# A minibinder for the lipoyl-binding domain of glycine cleavage system H protein

The target is the lipoyl-binding domain of glycine cleavage system H protein from Acinetobacter baylyi.

Target sequence: LIVTGISDHAQDALGDLVYVEVPEVGSHMTAGTQAGVVESVKTASDIHAPVSGTVVEVNTALEDDPDFINDEPYGKGWIYKMK

Starting binder sequence: DRIRRRMVRFLRRNPGNAEPIMKDGIPIFVLIESKGLVGPYIHFDPADYDLFTVQEIEDTLREALDTWRRLLQ

Computed backbone of the complex, before any changes:
């Protein structure tokens, strides 16, 4: 599986996140297309799929705790997995 | 360590807006934004390291870098 999220620099530039829209499990992503949305107190931005594949898992913890992305972008702040 | 070495070698041969980092022993391929896009990262799930061939690793990194280059244009 390939694990995807947004980088530390990206979360720092966005500020505190209040909402994350994750992709649907089972959906096929074409590289470069919109996979979801992150929303901070300042702005909302699209998340683009870096590679093509099928979403097999999403991080449902982000529904309650989007700040995992701010605190641990490479850890608990992962967003989705693809194959 | 195999995955990290392949990421580093790939970027030496294919320079672009990406860099490898290490987080808790996991090599992560970070796509670096330059025009306000939200920079994603990818990594290979450590549980699957033995399942990835060299070719699959390189093909994935190439697709990610090519996609990112296209988005930054």
């Amino acid at each position: 599986l390939i694990v995807t999220g947004i980088s530390d620099h990206a979360q720092d530039a966005l500020g505190d996140l209040v909402y994350v829209e994750v992709p649907e499990v089972g959906s096929h992503m074409t590289a470069g297309t919109q996979a979801g949305v992150v929303e901070s107190v300042k702005t909302a931005s699209d998340i683009h799929a870096p590679v093509s594949g099928t979403v097999v898992e999403v991080n449902t913890a982000l529904e309650d705790d989007p700040d995992f992305i701010n605190d641990e972008p490479y850890g608990k702040g992962w967003i989705y997995k693809m194959k | 360590d195999r995955i990290r070495r392949r990421m580093v070698r790939f970027l030496r041969r294919n320079p672009g807006n990406a860099e490898p980092i290490m987080k808790d022993g996991i090599p992560i391929f970070v796509l670096i934004e330059s025009k306000g896009l939200v920079g994603p990262y990818i990594h290979f799930d450590p549980a699957d390291y033995d399942l990835f061939t060299v070719q699959e690793i390189e093909d994935t990194l190439r697709e990610a870098l090519d996609t990112w280059r296209r988005l930054l244009q």

All structures here are model-generated, and every effect on binding is predicted from them rather than measured.

## Strand 1 and helix 2 of the binder

The first mutant changes the binder's proline 20 to leucine, at a strand 1 position with no steady target contact. If this substitution were made, binding would probably improve. Leu20 makes no steady contact either, and binder Thr67 loses its hold on target Pro50, so the contacts do not explain the gain. Leucine may suit a strand better because, unlike proline, it has a backbone NH. This mutant becomes the parent sequence, the basis for comparison until a better one replaces it.

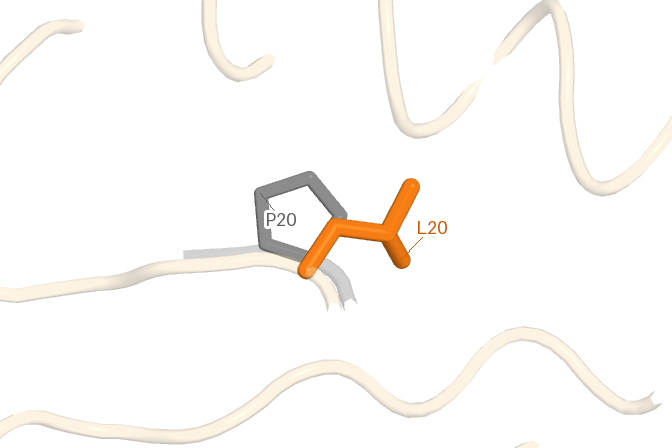
Proline 20 to leucine, with the old side chain gray and the new one orange; target residues, otherwise blue, are too distant to appear. In every panel, a dashed line is a polar contact in that particular model; the discussion ignores those that don't recur across predictions.

Next come valine 54 to aspartate and arginine 62 to glutamine, both in helix 2 and neither in lasting contact with the target. In the model, the pair renders the binder stickier toward the target. The new residues do not engage it either, so the benefit may be indirect, perhaps through the binder's altered charge. Both join the parent sequence.

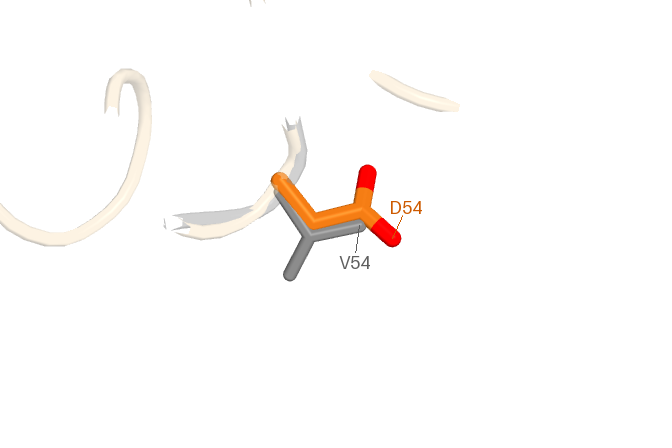
Valine 54 to aspartate, with no target residue near enough to draw.

## Strand 3 and its surroundings

In strand 3, we change histidine 43 to isoleucine and phenylalanine 44 to arginine. His43 pairs backbones with target Val3 and rests against it, while Phe44 lies against target Ile2. For this variant, we'd expect weaker binding than the parent's. Ile43 keeps only the backbone bond, and Arg44 merely grazes target Leu1 and Ile2. A charged group is probably a poor partner for these hydrophobic residues, though the two effects are not separated. The parent stays.

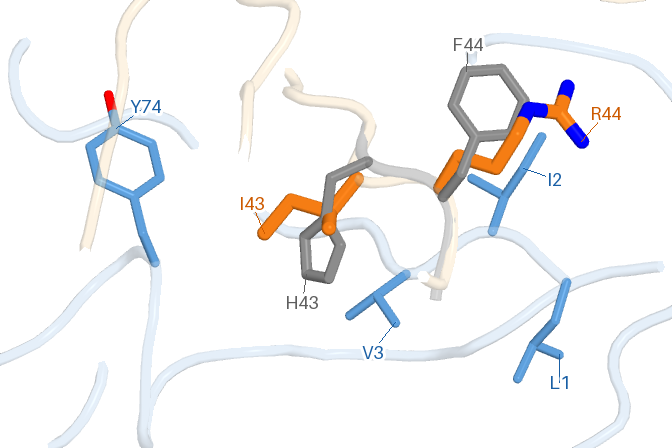
Histidine 43 to isoleucine and phenylalanine 44 to arginine, beside target Leu1, Ile2, Val3 and Tyr74.

Histidine 43 to valine, again opposite target Val3, comes with alanine 64 to tryptophan, where helix 2 just brushes target Pro50 and Val51. In their presence, predicted binding appears greatly diminished. Val43 retains only its backbone bond, Trp64 presses on target Pro50, and binder Gly39 loses its hydrogen bonds to target Ser7. The large indole may shift the binder out of position. Neither substitution is kept.

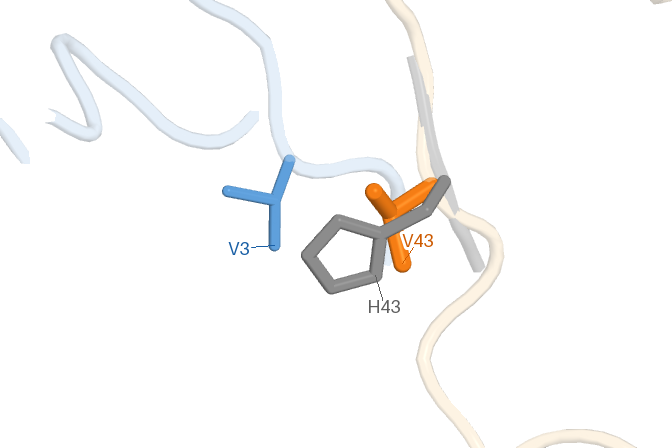
Histidine 43 to valine, opposite target Val3.

Now consider tyrosine 41 to isoleucine with aspartate 48 to proline. Tyr41, in strand 3, lies across target Thr4, Gly5, Ile6, Pro73 and Tyr74, hydrogen-bonding to the backbones of Gly5 and Pro73. Binder Asp48, in a loop, bonds to the backbone of target Leu1. If both were replaced, binding would probably be severely compromised. Ile41 still pairs with target Gly5 but loses Pro73, Pro48 has no steady partner, and binder Gly39 releases target Ser7. Isoleucine's shorter reach and lack of a hydroxyl plausibly contribute. The parent is retained.

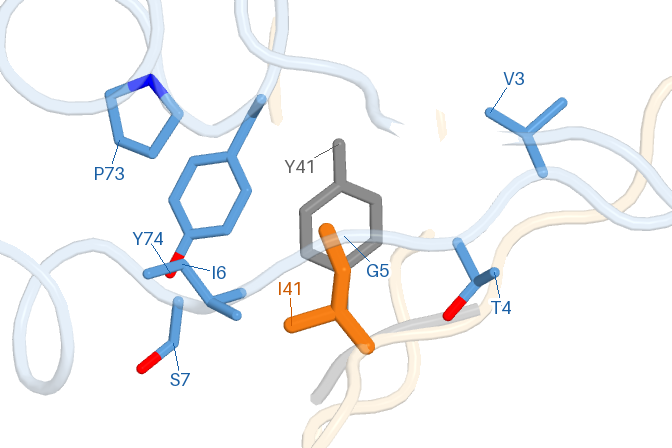
Tyrosine 41 to isoleucine, among target Val3 through Ser7, Pro73 and Tyr74.

Another mutant changes aspartate 48 to phenylalanine, beside target Leu1, and leucine 71 to alanine, where helix 2 meets target Gly32 and His48. As modelled, these render the binder less sticky, and they are dropped. Phe48 exchanges a hydrogen bond for packing against target Leu1, while Ala71 falls out of contact. The new packing probably fails to repay those losses.

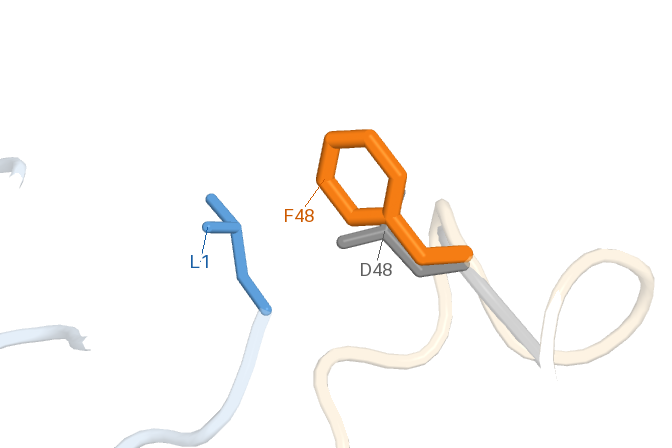
Aspartate 48 to phenylalanine, next to target Leu1.

## The path from the loop into strand 3

Glycine 39 to phenylalanine is paired with histidine 43 to leucine. Gly39 bonds through its loop backbone to target Ser7, and His43 lies against target Val3. For this variant, we'd expect much weaker binding, so the parent stands. Leu43 preserves histidine's contacts, but Phe39 leaves target Ser7 for Pro50, and neighboring binder residues find new partners. The bulky ring seems to rearrange the loop.

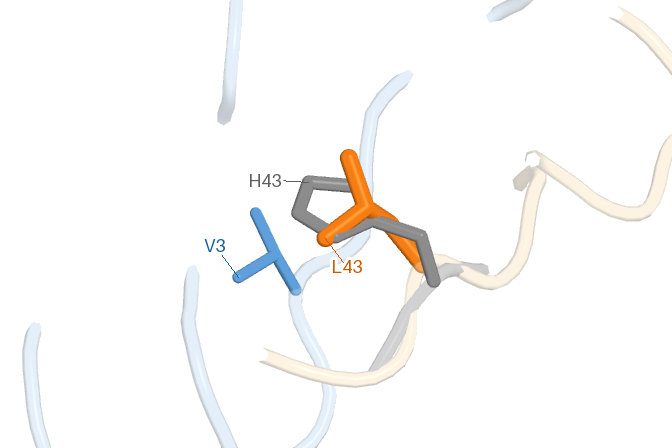
Histidine 43 to leucine, against target Val3.

Glycine 39 to glutamine, at the same contact with target Ser7, comes with glutamate 63 to phenylalanine. Glu63, in helix 2, touches target Ala31 and Val51 and hydrogen-bonds to the backbone and side chain of target Ser52. With both present, computed binding appears diminished. Gln39 still bonds to target Ser7 and reaches His9, whereas Phe63 packs without hydrogen-bonding. Losing the polar links to target Ser52 is a plausible cause, though not an isolated one. The pair is discarded.

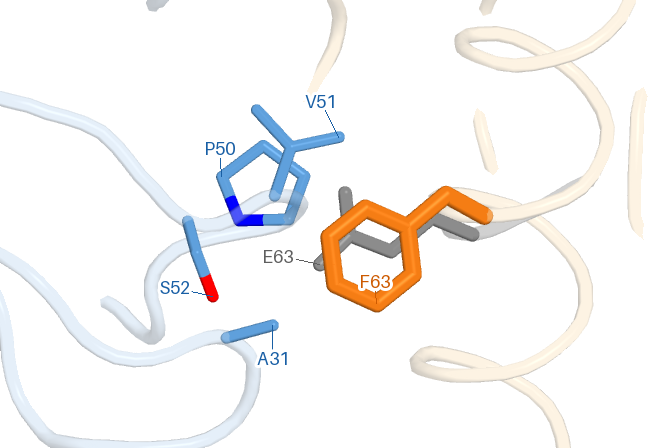
Glutamate 63 to phenylalanine, near target Ala31, Pro50, Val51 and Ser52.

Proline 40 to tyrosine alters a strand 3 residue that only skims target Gly5, Ile6, Ser7, His48 and Pro50. If it were made, binding would probably be about the same. Tyr40 settles against target Pro50, while binder Gly39 loses a bond to target Ser7, so gains and losses may cancel. The parent is unchanged.

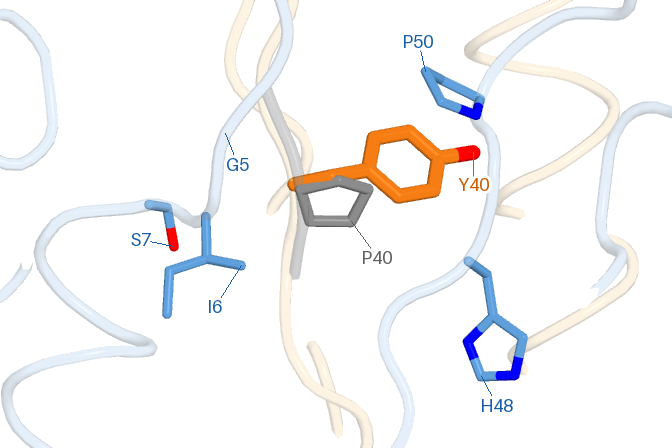
Proline 40 to tyrosine, with target Gly5, Ile6, Ser7, His48 and Pro50.

Histidine 43 to serine shortens the side chain resting on target Val3. In the prediction, this leaves the binder hardly more or less sticky, and it is not adopted. Ser43 gives up the packing but holds the backbone bond, suggesting that the main chain does most of the work here.

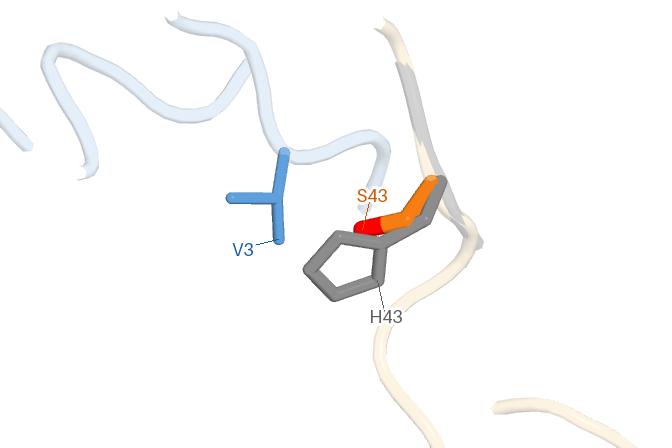
Histidine 43 to serine, across from target Val3.

## The binder's loops and the middle of strand 3

Aspartate 1 to serine and lysine 35 to proline affect loop residues without steady target partners. For this variant, we'd expect stronger binding than the parent's. Neither new residue gains a partner, so the contacts offer no explanation. Proline might stiffen its loop, but its effect cannot be separated from serine's. Both enter the parent sequence.

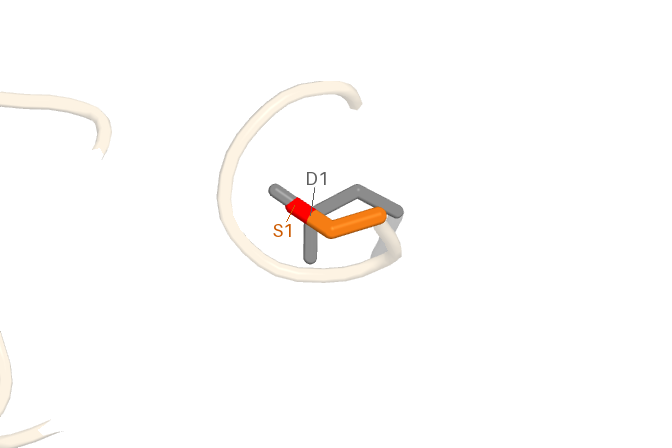
Aspartate 1 to serine, with no target residue close enough to show.

We now change tyrosine 41 to tryptophan and alanine 64 to phenylalanine. Tyr41 bridges the target's Thr4 to Ile6 strand and its Pro73 and Tyr74 loop, while Ala64 lightly touches target Pro50 and Val51. In the presence of these substitutions, predicted binding appears sharply diminished. Trp41 keeps tyrosine's partners and adds target Val3 and Trp78, and Phe64 meets target Pro50. Contacts alone do not explain the drop, but crowding is plausible, as with the earlier tryptophan at binder position 64. The parent stays.

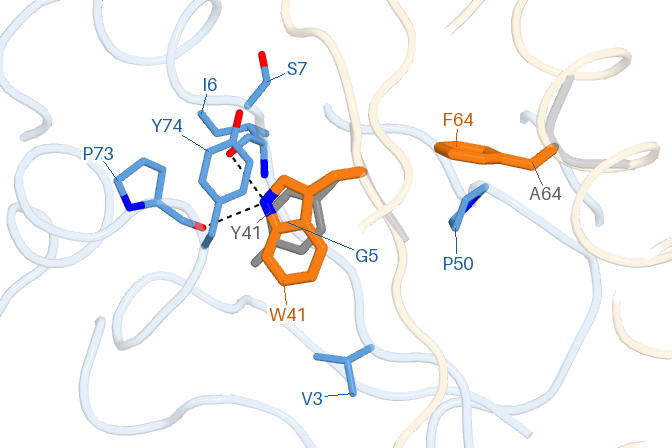
Tyrosine 41 to tryptophan and alanine 64 to phenylalanine, with target residues including Val3, Gly5, Pro50, Pro73 and Tyr74.

Proline 40 to histidine accompanies histidine 43 to leucine. In this parent, Pro40 grazes target Thr4 through Ser7 and Pro50, and His43 still meets target Val3. If both were made, binding would probably be little affected. His40 touches target Ile47 and bonds to the backbone of target His48, and Leu43 holds target Val3. Binder Lys23 and Val30 lose target Tyr74, however, and binder Val38 loses target Leu14, perhaps offsetting the gains. Neither substitution carries forward.

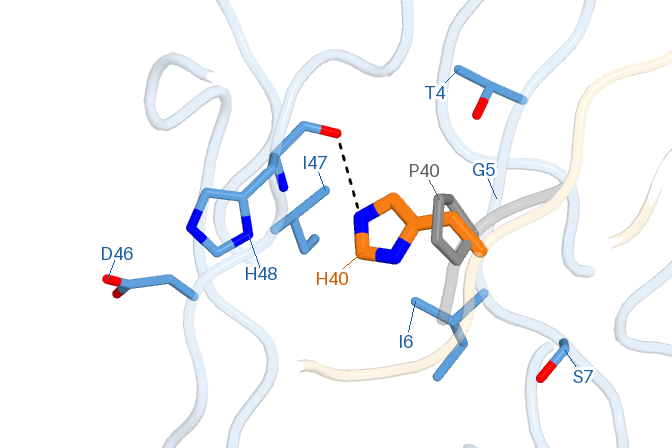
Proline 40 to histidine, near target Thr4 through Ser7 and Asp46 through His48.

The next mutant combines valine 38 to tyrosine with tyrosine 41 to glutamine. Val38, in a loop, nestles against target Ile6 and Leu14, while Tyr41 spans the target's strand and its Pro73 loop. In the model, the pair renders the binder far less sticky and is set aside. Tyr38 leaves target Ile6 to lie on Ala10, Ala13 and Leu14. Gln41 keeps the hydrogen bonds but loses packing on target Thr4 and Pro73. Poorer nonpolar fit at either position could be responsible.

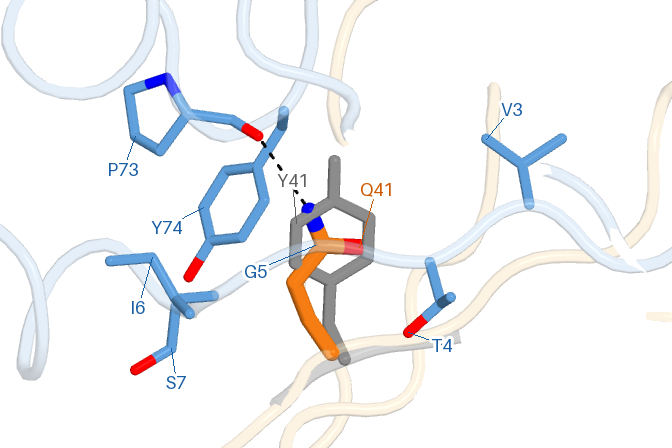
Tyrosine 41 to glutamine, among target Val3 through Ser7, Pro73 and Tyr74.

Proline 40 to glutamine returns to the residue that skims the target's strand and Pro50. For this variant, we'd expect binding on par with the parent's, and the parent remains. Like histidine, Gln40 reaches target Ile47 and the backbone of His48, while binder Val38 loses target Leu14. Again, one contact seems to be traded for another.

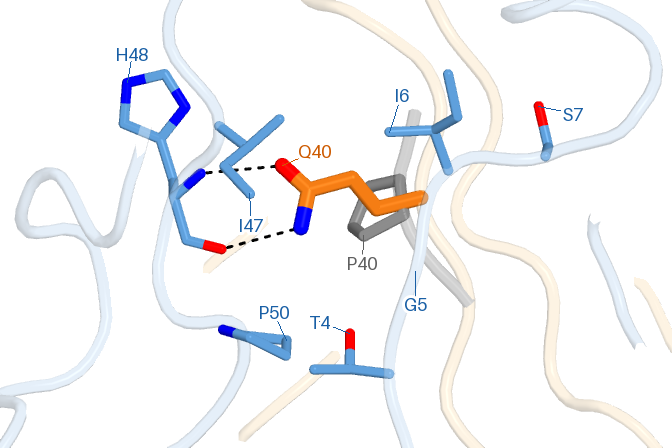
Proline 40 to glutamine, with target Thr4 through Ser7, Ile47, His48 and Pro50.

## Around target Tyr74 and the paired strands

Isoleucine 21 to methionine changes a strand 1 contact with target Tyr74, and valine 38 to aspartate changes the contact with target Ile6 and Leu14. With both present, modelled binding appears greatly diminished. Met21 still touches target Tyr74, but Asp38 abandons its hydrophobic partners for target His9. The cost of burying a carboxylate in that patch is a likely reason. The pair is not kept.

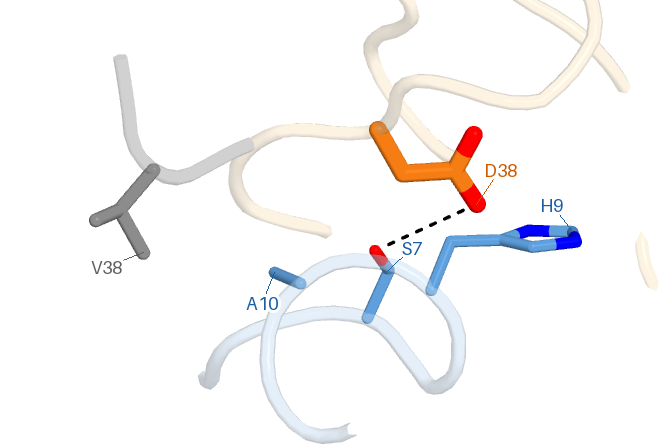
Valine 38 to aspartate, with the old binder laid onto the new pose, near target Ser7, His9 and Ala10.

Histidine 43 to leucine now appears alone, opposite target Val3. If it were made, binding would probably be essentially untouched, so the parent stands. Leu43 maintains both backbone pairing and packing. This points to Phe39 as the likely cause of the large loss when those substitutions came together, albeit in an earlier parent.

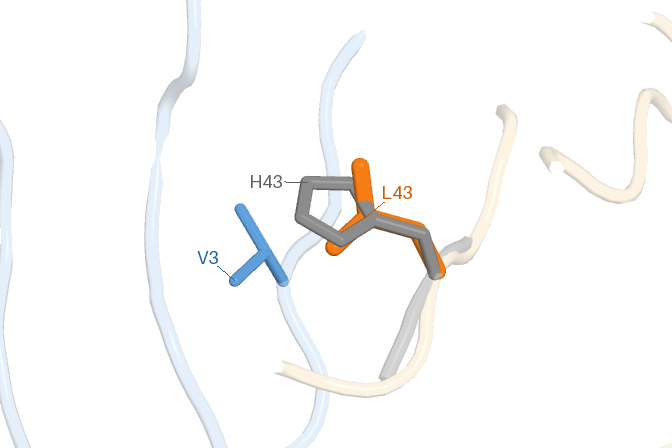
Histidine 43 to leucine as a single substitution, beside target Val3.

Isoleucine 21 to phenylalanine puts a ring where strand 1 touches target Tyr74. As computed, it leaves the binder about as sticky as before and is not adopted. Phe21 has the same partner, suggesting that an aromatic ring adds little to an existing hydrophobic contact here.

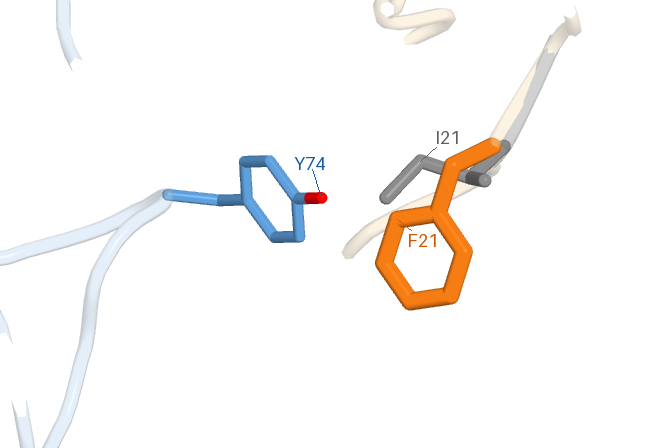
Isoleucine 21 to phenylalanine, against target Tyr74.

Valine 30 to leucine is combined with glutamate 63 to threonine. Val30, in strand 2, rests on target Tyr74, while Glu63 meets target Ala31, Val51 and Ser52. For this variant, we'd expect weaker binding than the parent's. Leu30 moves to target Ser7, and Thr63 retains only target Val51. Threonine is probably too short to bond to target Ser52, although either substitution could account for the loss. Both are dropped.

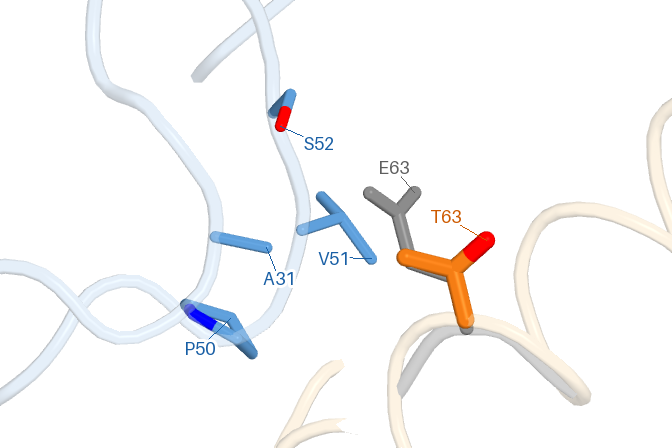
Glutamate 63 to threonine, near target Ala31, Pro50, Val51 and Ser52.

## The whole interface

The best design carries proline 20 to leucine, valine 54 to aspartate, arginine 62 to glutamine, aspartate 1 to serine and lysine 35 to proline. It is predicted to bind far better than the starting binder, with a confidently modelled interface.

Final binder sequence: SRIRRRMVRFLRRNPGNAELIMKDGIPIFVLIESPGLVGPYIHFDPADYDLFTDQEIEDTLQEALDTWRRLLQ

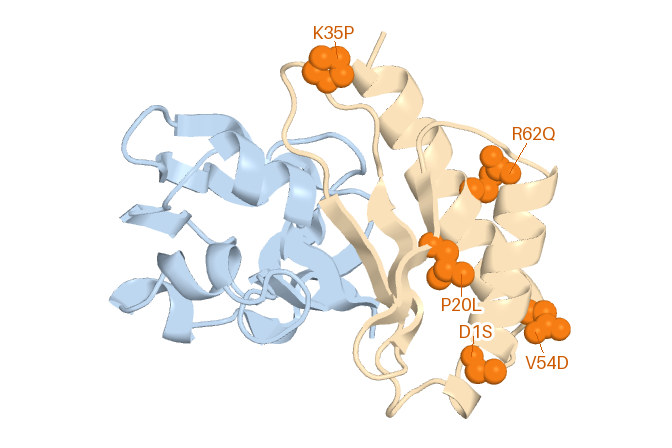
The final complex, with the target pale blue, the binder pale orange and side chains that differ from the start as orange spheres.

The predictions favor a binder whose strand 3 and flanking loops pair backbones with the target, joining binder positions 39, 41, 43 and 45 to target Ser7, Gly5, Val3 and Leu1. Tyrosine suits position 41, where it also reaches target Pro73 and Tyr74, and glycine suits position 39. Position 43 accepts histidine, leucine or serine, and position 40 tolerates several side chains without benefit.

Around this strand, the favored design has hydrophobic side chains: Val38 against target Ile6 and Leu14, Ile42 and Phe44 against target Ile2, Leu71 against target His48, and Ile21, Ile28 and Val30 around target Tyr74. Acidic binder residues supply polar links, from Glu63 to target Ser52, Asp45 to target Lys81 and Asp48 to the backbone of target Leu1.

The predictions argue against large aromatics at binder positions 39 and 64, charges at 38 and 44, and replacing Tyr41 or Glu63, though each warning rests on paired substitutions. They favor preserving these contacts while varying the supporting scaffold, since every predicted gain comes from positions with no steady target contact.